# Nanobody design against a Nocardioides acetyltransferase

The target was an acetyltransferase (GNAT) family protein from Nocardioides.

Target sequence, possibly a single domain: MLVELATHENSAHAVQASTEAWRRMLAHPAVVVLIAYVGEQPVGYVSGIRQLNLWVGEDIFAMDDLYVRAKARDRGIGGRLMAALAEFAAESDLLVTWGVREDNDAGHRFYRRLGATLRTKIVASWQPHAYRAYLDARS

Starting nanobody, numbered sequentially like the target: EVQLVESGGGLVQAGGSLRLSCVASGISKGSKMMAWYRQPPGNERDWVATIWLEFTSYADSVKGRFTVSRDNAKNTLYLQMNSLEPEDTATYYCWDYKHRIWGQGTLVTVSS

In silico complex, binder last:
């Protein structure tokens, strides 16, 4: 059994961000990272943040990333990571939400097998330079 | 009401050891995921260690020196701190993930 709880730090090798960026992120008590190992080798992880969702009116778990190394992919590691996440979420009955790219067909099939509902929506962002320009034009 | 009470902090020389305790009461009794955080003087709070079910995890800066454990019968979370360094000087807090509650903290000062 090799699903290890690393609700916080793992080595920078297992993730993309710098060591300092990871220290800052893991300092937030709502951040959870679960890491899967085969022996002592990390082979995948799932990460996210427990946060209040104003639309739902209660906490949810916003899953940020699910990753499995290519060499480990056909061994059910993704399913085991999602099972561990579900066990964590069940302690507080958390809704678990995440995004998936429209062109990620394999991901869509995997998540539907878990019983997840997939919906398309447009996601907007408003960069600081743009909203500052908007404010300047109004004055 | 106070749900988490830390104790065991104090002044210790570098290389020394301390054992911190966090007693859970009320709604925090039986919480499965608990953690230790610390806040060095004048700095942001950092994660130290987490325990969930039988699993434990540690920040790189404390691996091999600190051990988190718990006694479910006493609703108490422990942090055994060995080979203490001046950089370990901080107020140490326990955290209940389920109920999102902090303890009040216990100060650890490590002198060179």
């Amino acid at each position: 059994m090799l699903v290890e709880l690393a609700t916080h730090e793992n080595s920078a090798h297992a993730v993309q961000a710098s060591t300092e960026a990871w220290r800052r992120m893991l300092a937030h008590p709502a951040v959870v990272v679960l890491i899967a190992y085969v022996g002592e080798q990390p082979v995948g992880y799932v990460s996210g943040i427990r946060q209040l969702n104003l639309w739902v009116g209660e906490d949810i778990f916003a899953m940020d990333d699910l990753y499995v190394r290519a060499k480990a992919r056909d061994r059910g590691i993704g399913g085991r990571l999602m099972a561990a996440l579900a066990e964590f979420a069940a302690e507080s009955d958390l809704l678990v939400t995440w995004g998936v790219r429209e062109d990620n067909d394999a991901g869509h099939r995997f998540y539907r097998r878990l019983g997840a509902t997939l919906r398309t929506k447009i996601v907007a962002s408003w960069q600081p330079h743009a909203y500052r320009a908007y404010l300047d034009a109004r004055s | 009401e106070v749900q988490l009470v830390e104790s065991g902090g104090g002044l210790v020389q570098a290389g020394g050891s301390l054992r911190l305790s966090c007693v859970a009461s009320g709604i925090s009794k039986g919480s499965k995921m608990m953690a230790w955080y610390r806040q060095p003087p004048g700095n942001e709070r950092d994660w130290v260690a987490t325990i969930w079910l039988e699993f434990t995890s540690y920040a790189d800066s404390v691996k091999g020196r600190f051990t988190v454990s718990r006694d479910n019968a006493k609703n108490t979370l422990y942090l055994q701190m060995n080979s203490l360094e001046p950089e370990d000087t901080a107020t140490y807090y326990c955290w209940d993930y389920k109920h999102r509650i902090w303890g009040q903290g216990t100060l650890v000062t490590v002198s060179s």

All structures and binding outcomes here were predicted by computer, and none was measured.

## Trial 1: K98L

The mutation K98L, in the binder's CDR3, ranked far worse than the starting design and was dropped. K98 had only grazed the target's R50, E91 and S92, yet the leucine variant had no reliable binding pose. A long, positively charged side chain near the acidic E91 may have mattered more than those light contacts suggested.

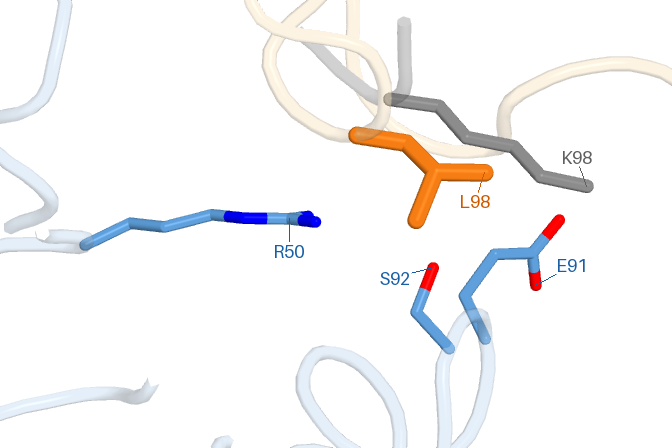
K98L beside R50, E91 and S92, with the old side chain gray, the new one orange and target residues blue. Here and below, any dashes link polar atoms that lie close in one sampled model; the text counts only contacts that most of the models share.

## Trial 2: W95S

W95S, also in CDR3, was expected to hurt greatly and was not kept. The tryptophan had rested against P29 in a target loop, and with serine the binder could not be placed with confidence. Aromatic rings stack well against proline, and serine was probably too small to replace that surface.

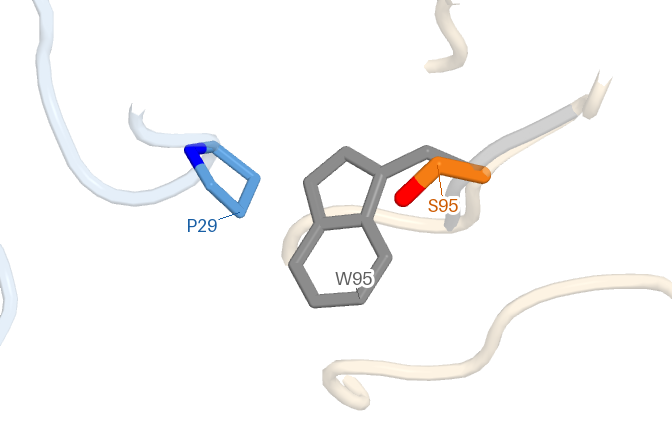
W95S near target P29, with the variant laid onto the earlier pose.

## Trial 3: G30S

With G30S in CDR1, the design ranked better and became the running best. Glycine had made no lasting contact, and serine only brushed the target's E91. However, binder S31 and the backbone of binder K32 gained hydrogen bonds to that helix residue. Replacing a flexible glycine may have steadied the loop against it.

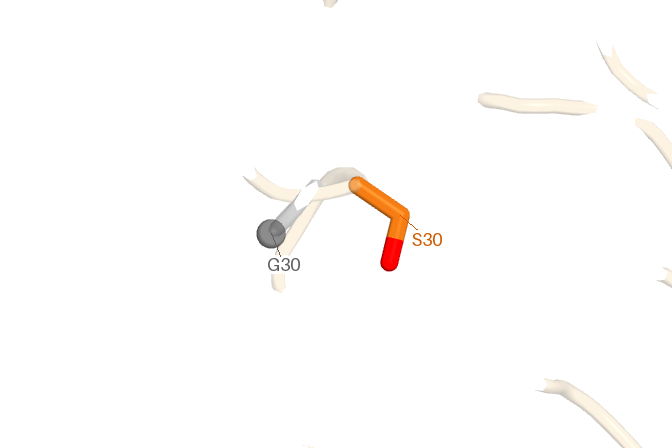
G30S, with no target residue close enough to be drawn.

## Trial 4: Y97L

Y97L in CDR3 was expected to give a much weaker binder and was discarded. The tyrosine had lain against the target's V32 while its backbone hydrogen-bonded to R50. No dependable pose emerged with leucine. Greasiness alone was evidently not enough, and the short, branched side chain may have fitted poorly.

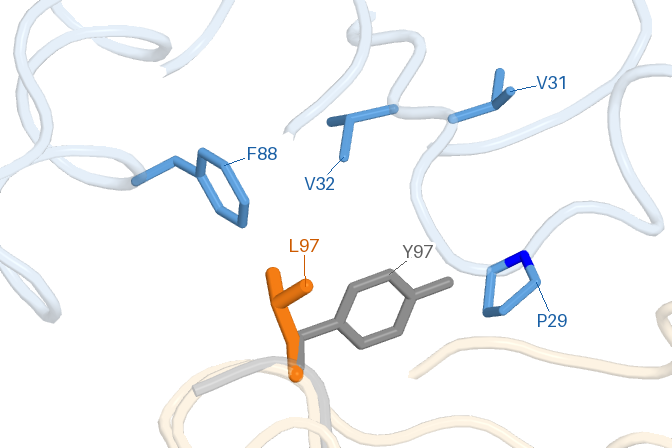
Y97L near target P29, V31, V32 and F88, with the variant laid onto the earlier pose.

## Trial 5: R100M

R100M in CDR3 was expected to help and joined the running best. The arginine had formed a salt bridge with the target's D59, but it also pressed against the like-charged R50. Methionine kept the R50 contact and reached A30, and relief of the repulsion probably outweighed the lost bridge.

New hydrogen bonds also appeared, from binder Y37 and W95 to the backbones of target L26 and P29, respectively, and from the binder's K98 backbone to R50.

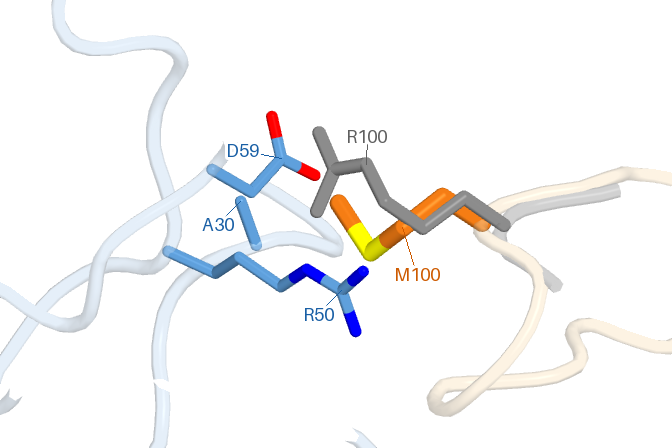
R100M with target A30, R50 and D59.

## Trial 6: M33R and Y97N

Together, M33R in CDR1 and Y97N in CDR3 ranked far worse, and neither was kept. M33 had nestled against the target's F88, while Y97 had touched M1 and V32 and bonded to R50 through its backbone. The variant had no convincing pose. Charged and polar groups probably suited this nonpolar patch badly, though either mutation could have been responsible.

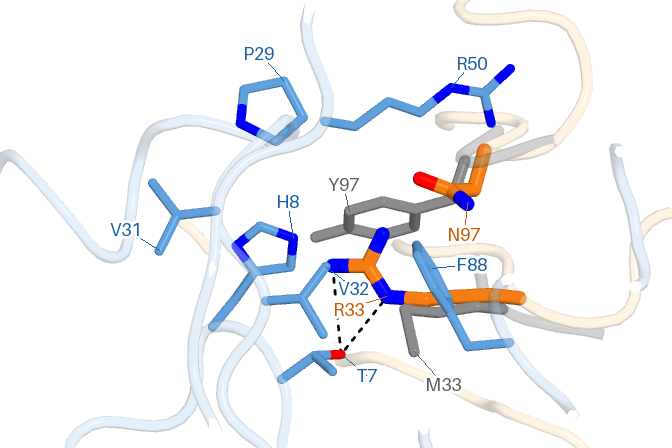
M33R and Y97N near target P29, V32, R50 and F88.

## Trial 7: S57R

S57R in CDR2 ranked worse, leaving the running best unchanged. Serine had skimmed the target's V3, whereas arginine lay against the target's Y37. The pose shifted, and the binder's K98 backbone gained a hydrogen bond to target S92. Accommodating the long side chain may have drawn the binder into a less favorable position.

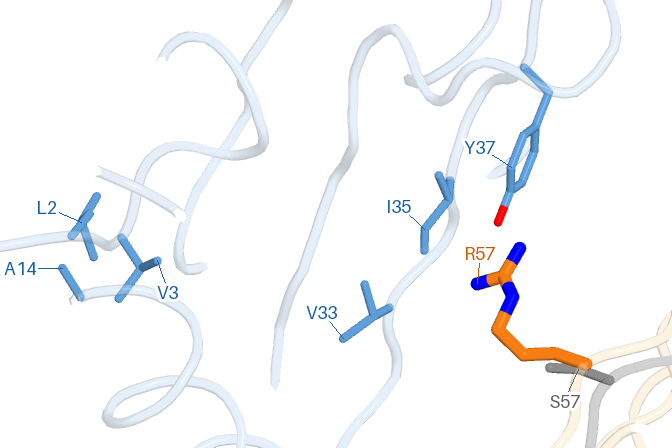
S57R with target L2, V3, I35 and Y37.

## Trial 8: W52M

The CDR2 mutation W52M was expected to hurt severely and was set aside. Tryptophan had spanned the target's strand residue L34 and helix residues A84 and E87. Methionine met E87 and F88 but lost L34 and A84. A broad, rigid ring apparently filled the space between strand and helix better than a slender chain.

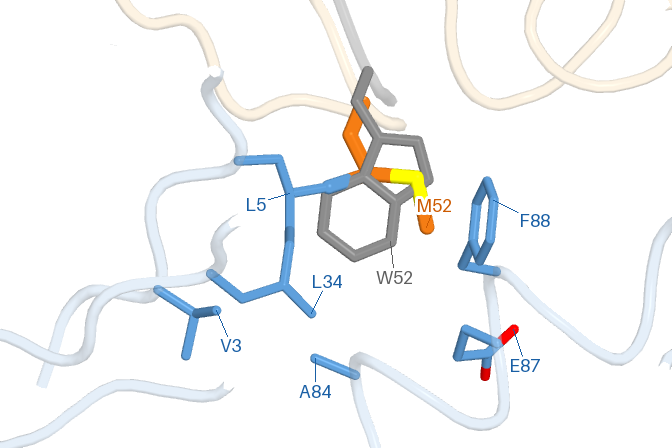
W52M with target L34, A84, E87 and F88.

## Trial 9: Y58F

After Y58F in CDR2, the design ranked about the same, and the tyrosine was retained. Neither residue touched the target consistently. Although the pose moved, the hydroxyl group seemed to contribute little.

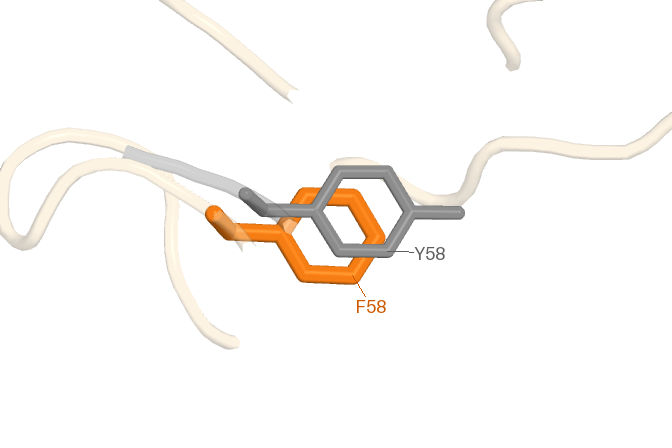
Y58F, with no target residue near enough to show.

## Trial 10: T56R and Y97M

Combining T56R in CDR2 with Y97M in CDR3 was expected to give a stronger binder, and both entered the running best. Position 56 made no regular target contact before or after. At 97, methionine kept the backbone hydrogen bond to target R50 and exchanged tyrosine's contacts with M1 and V32 for A30, R50 and F88.

Binder L53 also settled against E87, while binder Y37 lost its bond to L26 and M100 left A30. Unbranched, flexible methionine may have fitted where leucine had not, but the pairing prevented crediting either mutation alone.

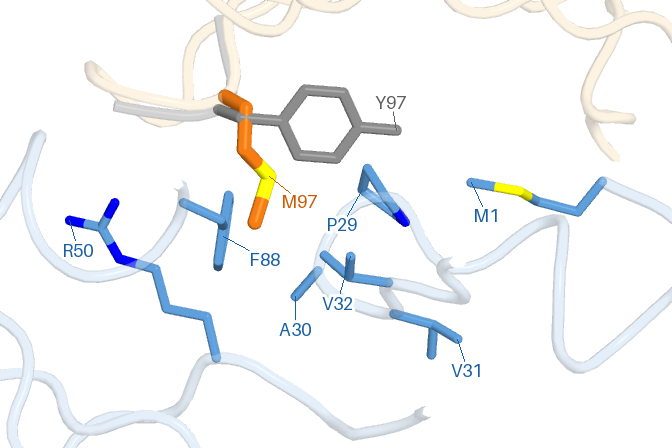
Y97M with target M1, A30, V32, R50 and F88.

## Trial 11: S31N and M100S

S31N in CDR1, paired with M100S in CDR3, ranked much worse, so both were abandoned. S31 had lightly touched the target's E91, and M100 had leaned on R50. The double mutant could not be positioned reliably. Losing a long side chain against R50 was one plausible cause, but asparagine could also have disturbed CDR1.

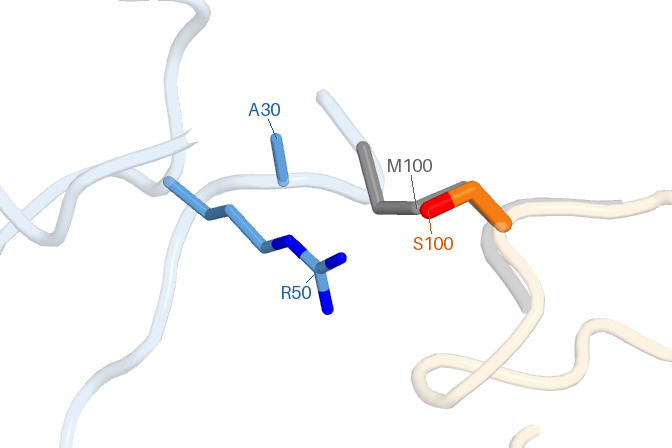
M100S near target A30 and R50, with the variant laid onto the earlier pose.

## Trial 12: E54D

E54D in CDR2 was expected to make little difference and was not adopted. Neither acidic residue held a contact with the target. Elsewhere, binder S31 gained a hydrogen bond to E91 and W95 lost its bond to the P29 backbone, changes that may have offset each other.

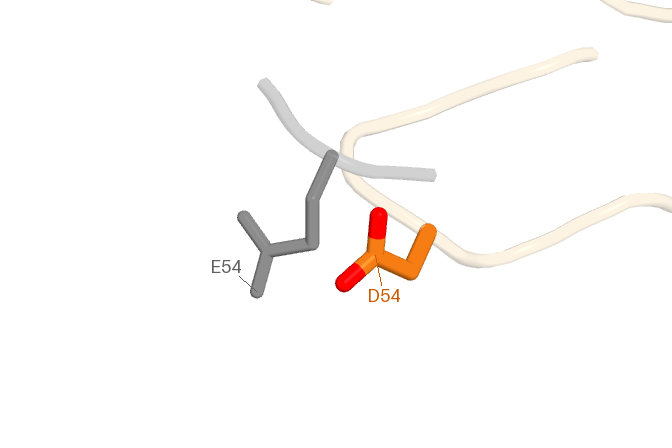
E54D, with no target residue within drawing range.

## Trial 13: K98R

K98R in CDR3 ranked about level with the running best, so lysine stayed. Both residues lay against the target's E91. Arginine added a salt bridge there but lacked lysine's backbone hydrogen bond to R50. Its tolerance, set against the leucine result, suggested a preference for a long, basic side chain.

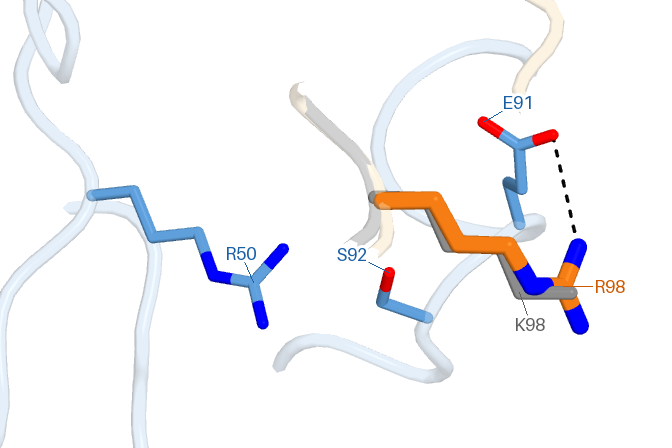
K98R with target R50, E91 and S92.

## Trial 14: S57T

The CDR2 mutation S57T was expected neither to help nor to hurt, and was left out. Serine had no persistent contact in the running best, whereas threonine touched the target's L2 and hydrogen-bonded to the E4 backbone. Binder S31 also bonded to E91. Why these additions brought no gain was unclear.

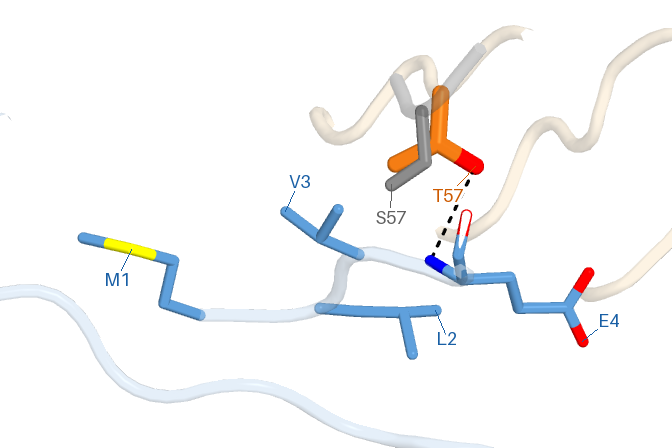
S57T with target M1, L2, V3 and E4.

## Trial 15: S31A and L53Y

With S31A in CDR1 and L53Y in CDR2, the ranking hardly moved, and neither was carried forward. Alanine grazed the target's E91 just as serine had. Tyrosine preserved leucine's contact with E87 and added a hydrogen bond to it. Both positions appeared tolerant, although opposing effects could have cancelled.

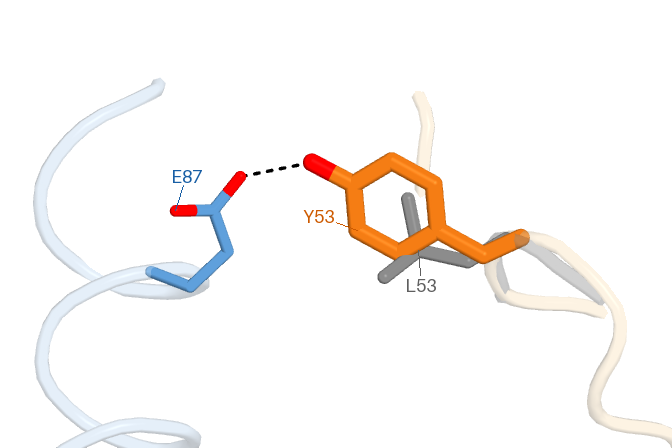
L53Y beside target E87, with the old binder laid onto the new pose.

## Trial 16: K32Q

K32Q in CDR1 was expected to yield a weaker binder and was not retained. Like lysine, glutamine lay against the target's E91 and hydrogen-bonded to it through the backbone. Removing the positive charge probably reduced attraction to that glutamate. The salt bridge between binder D46 and target R23 also disappeared.

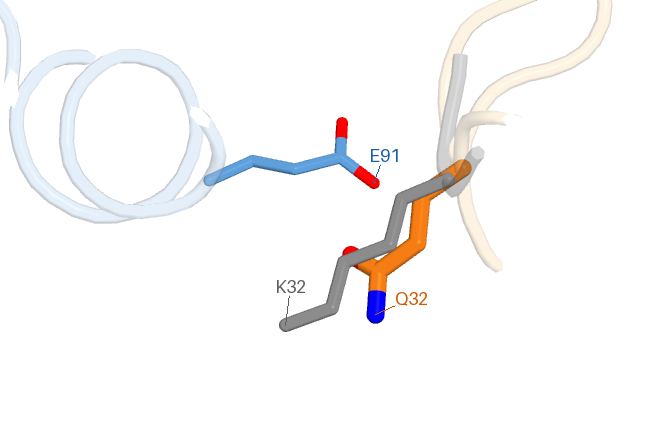
K32Q with target E91.

## The final design and what the target favors

The best design came from trial 10 and carried G30S, T56R, Y97M and R100M. It ranked far better than the start, and its interface was predicted with confidence.

Final sequence: EVQLVESGGGLVQAGGSLRLSCVASGISKSSKMMAWYRQPPGNERDWVATIWLEFRSYADSVKGRFTVSRDNAKNTLYLQMNSLEPEDTATYYCWDMKHMIWGQGTLVTVSS

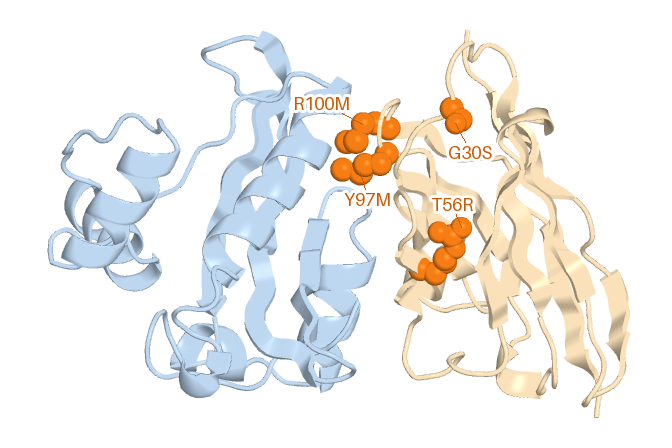
The final complex, with the target pale blue, the binder pale orange and side chains differing from the start as orange spheres.

The predictions favored large aromatic side chains at two binder positions: W95 against the target's P29, and W52 across L34, A84, E87 and F88. The binder's framework residues Y37 and W102 also flanked P29, while W47 met M1 and D46 paired with R23, though these were never varied.

Around the target's F88, the predictions favored nonpolar residues of suitable shape, with binder M33 and M97 in the best design. Beside R50, they preferred a long, neutral side chain at binder position 100, accompanied by backbone hydrogen bonds from 97 and 98. Near E91, they favored positive charge, as lysine at binder position 32 and lysine or arginine at 98, along with serine rather than glycine at 30.

The predictions argued against shrinking W52 or W95, removing the charge at 32 or 98, placing leucine at 97 or arginine at 57 or 100, and making 33 and 97 polar together. Conservative changes at 54 and 58 mattered little, and an extra hydrogen bond or salt bridge did not necessarily improve predicted binding.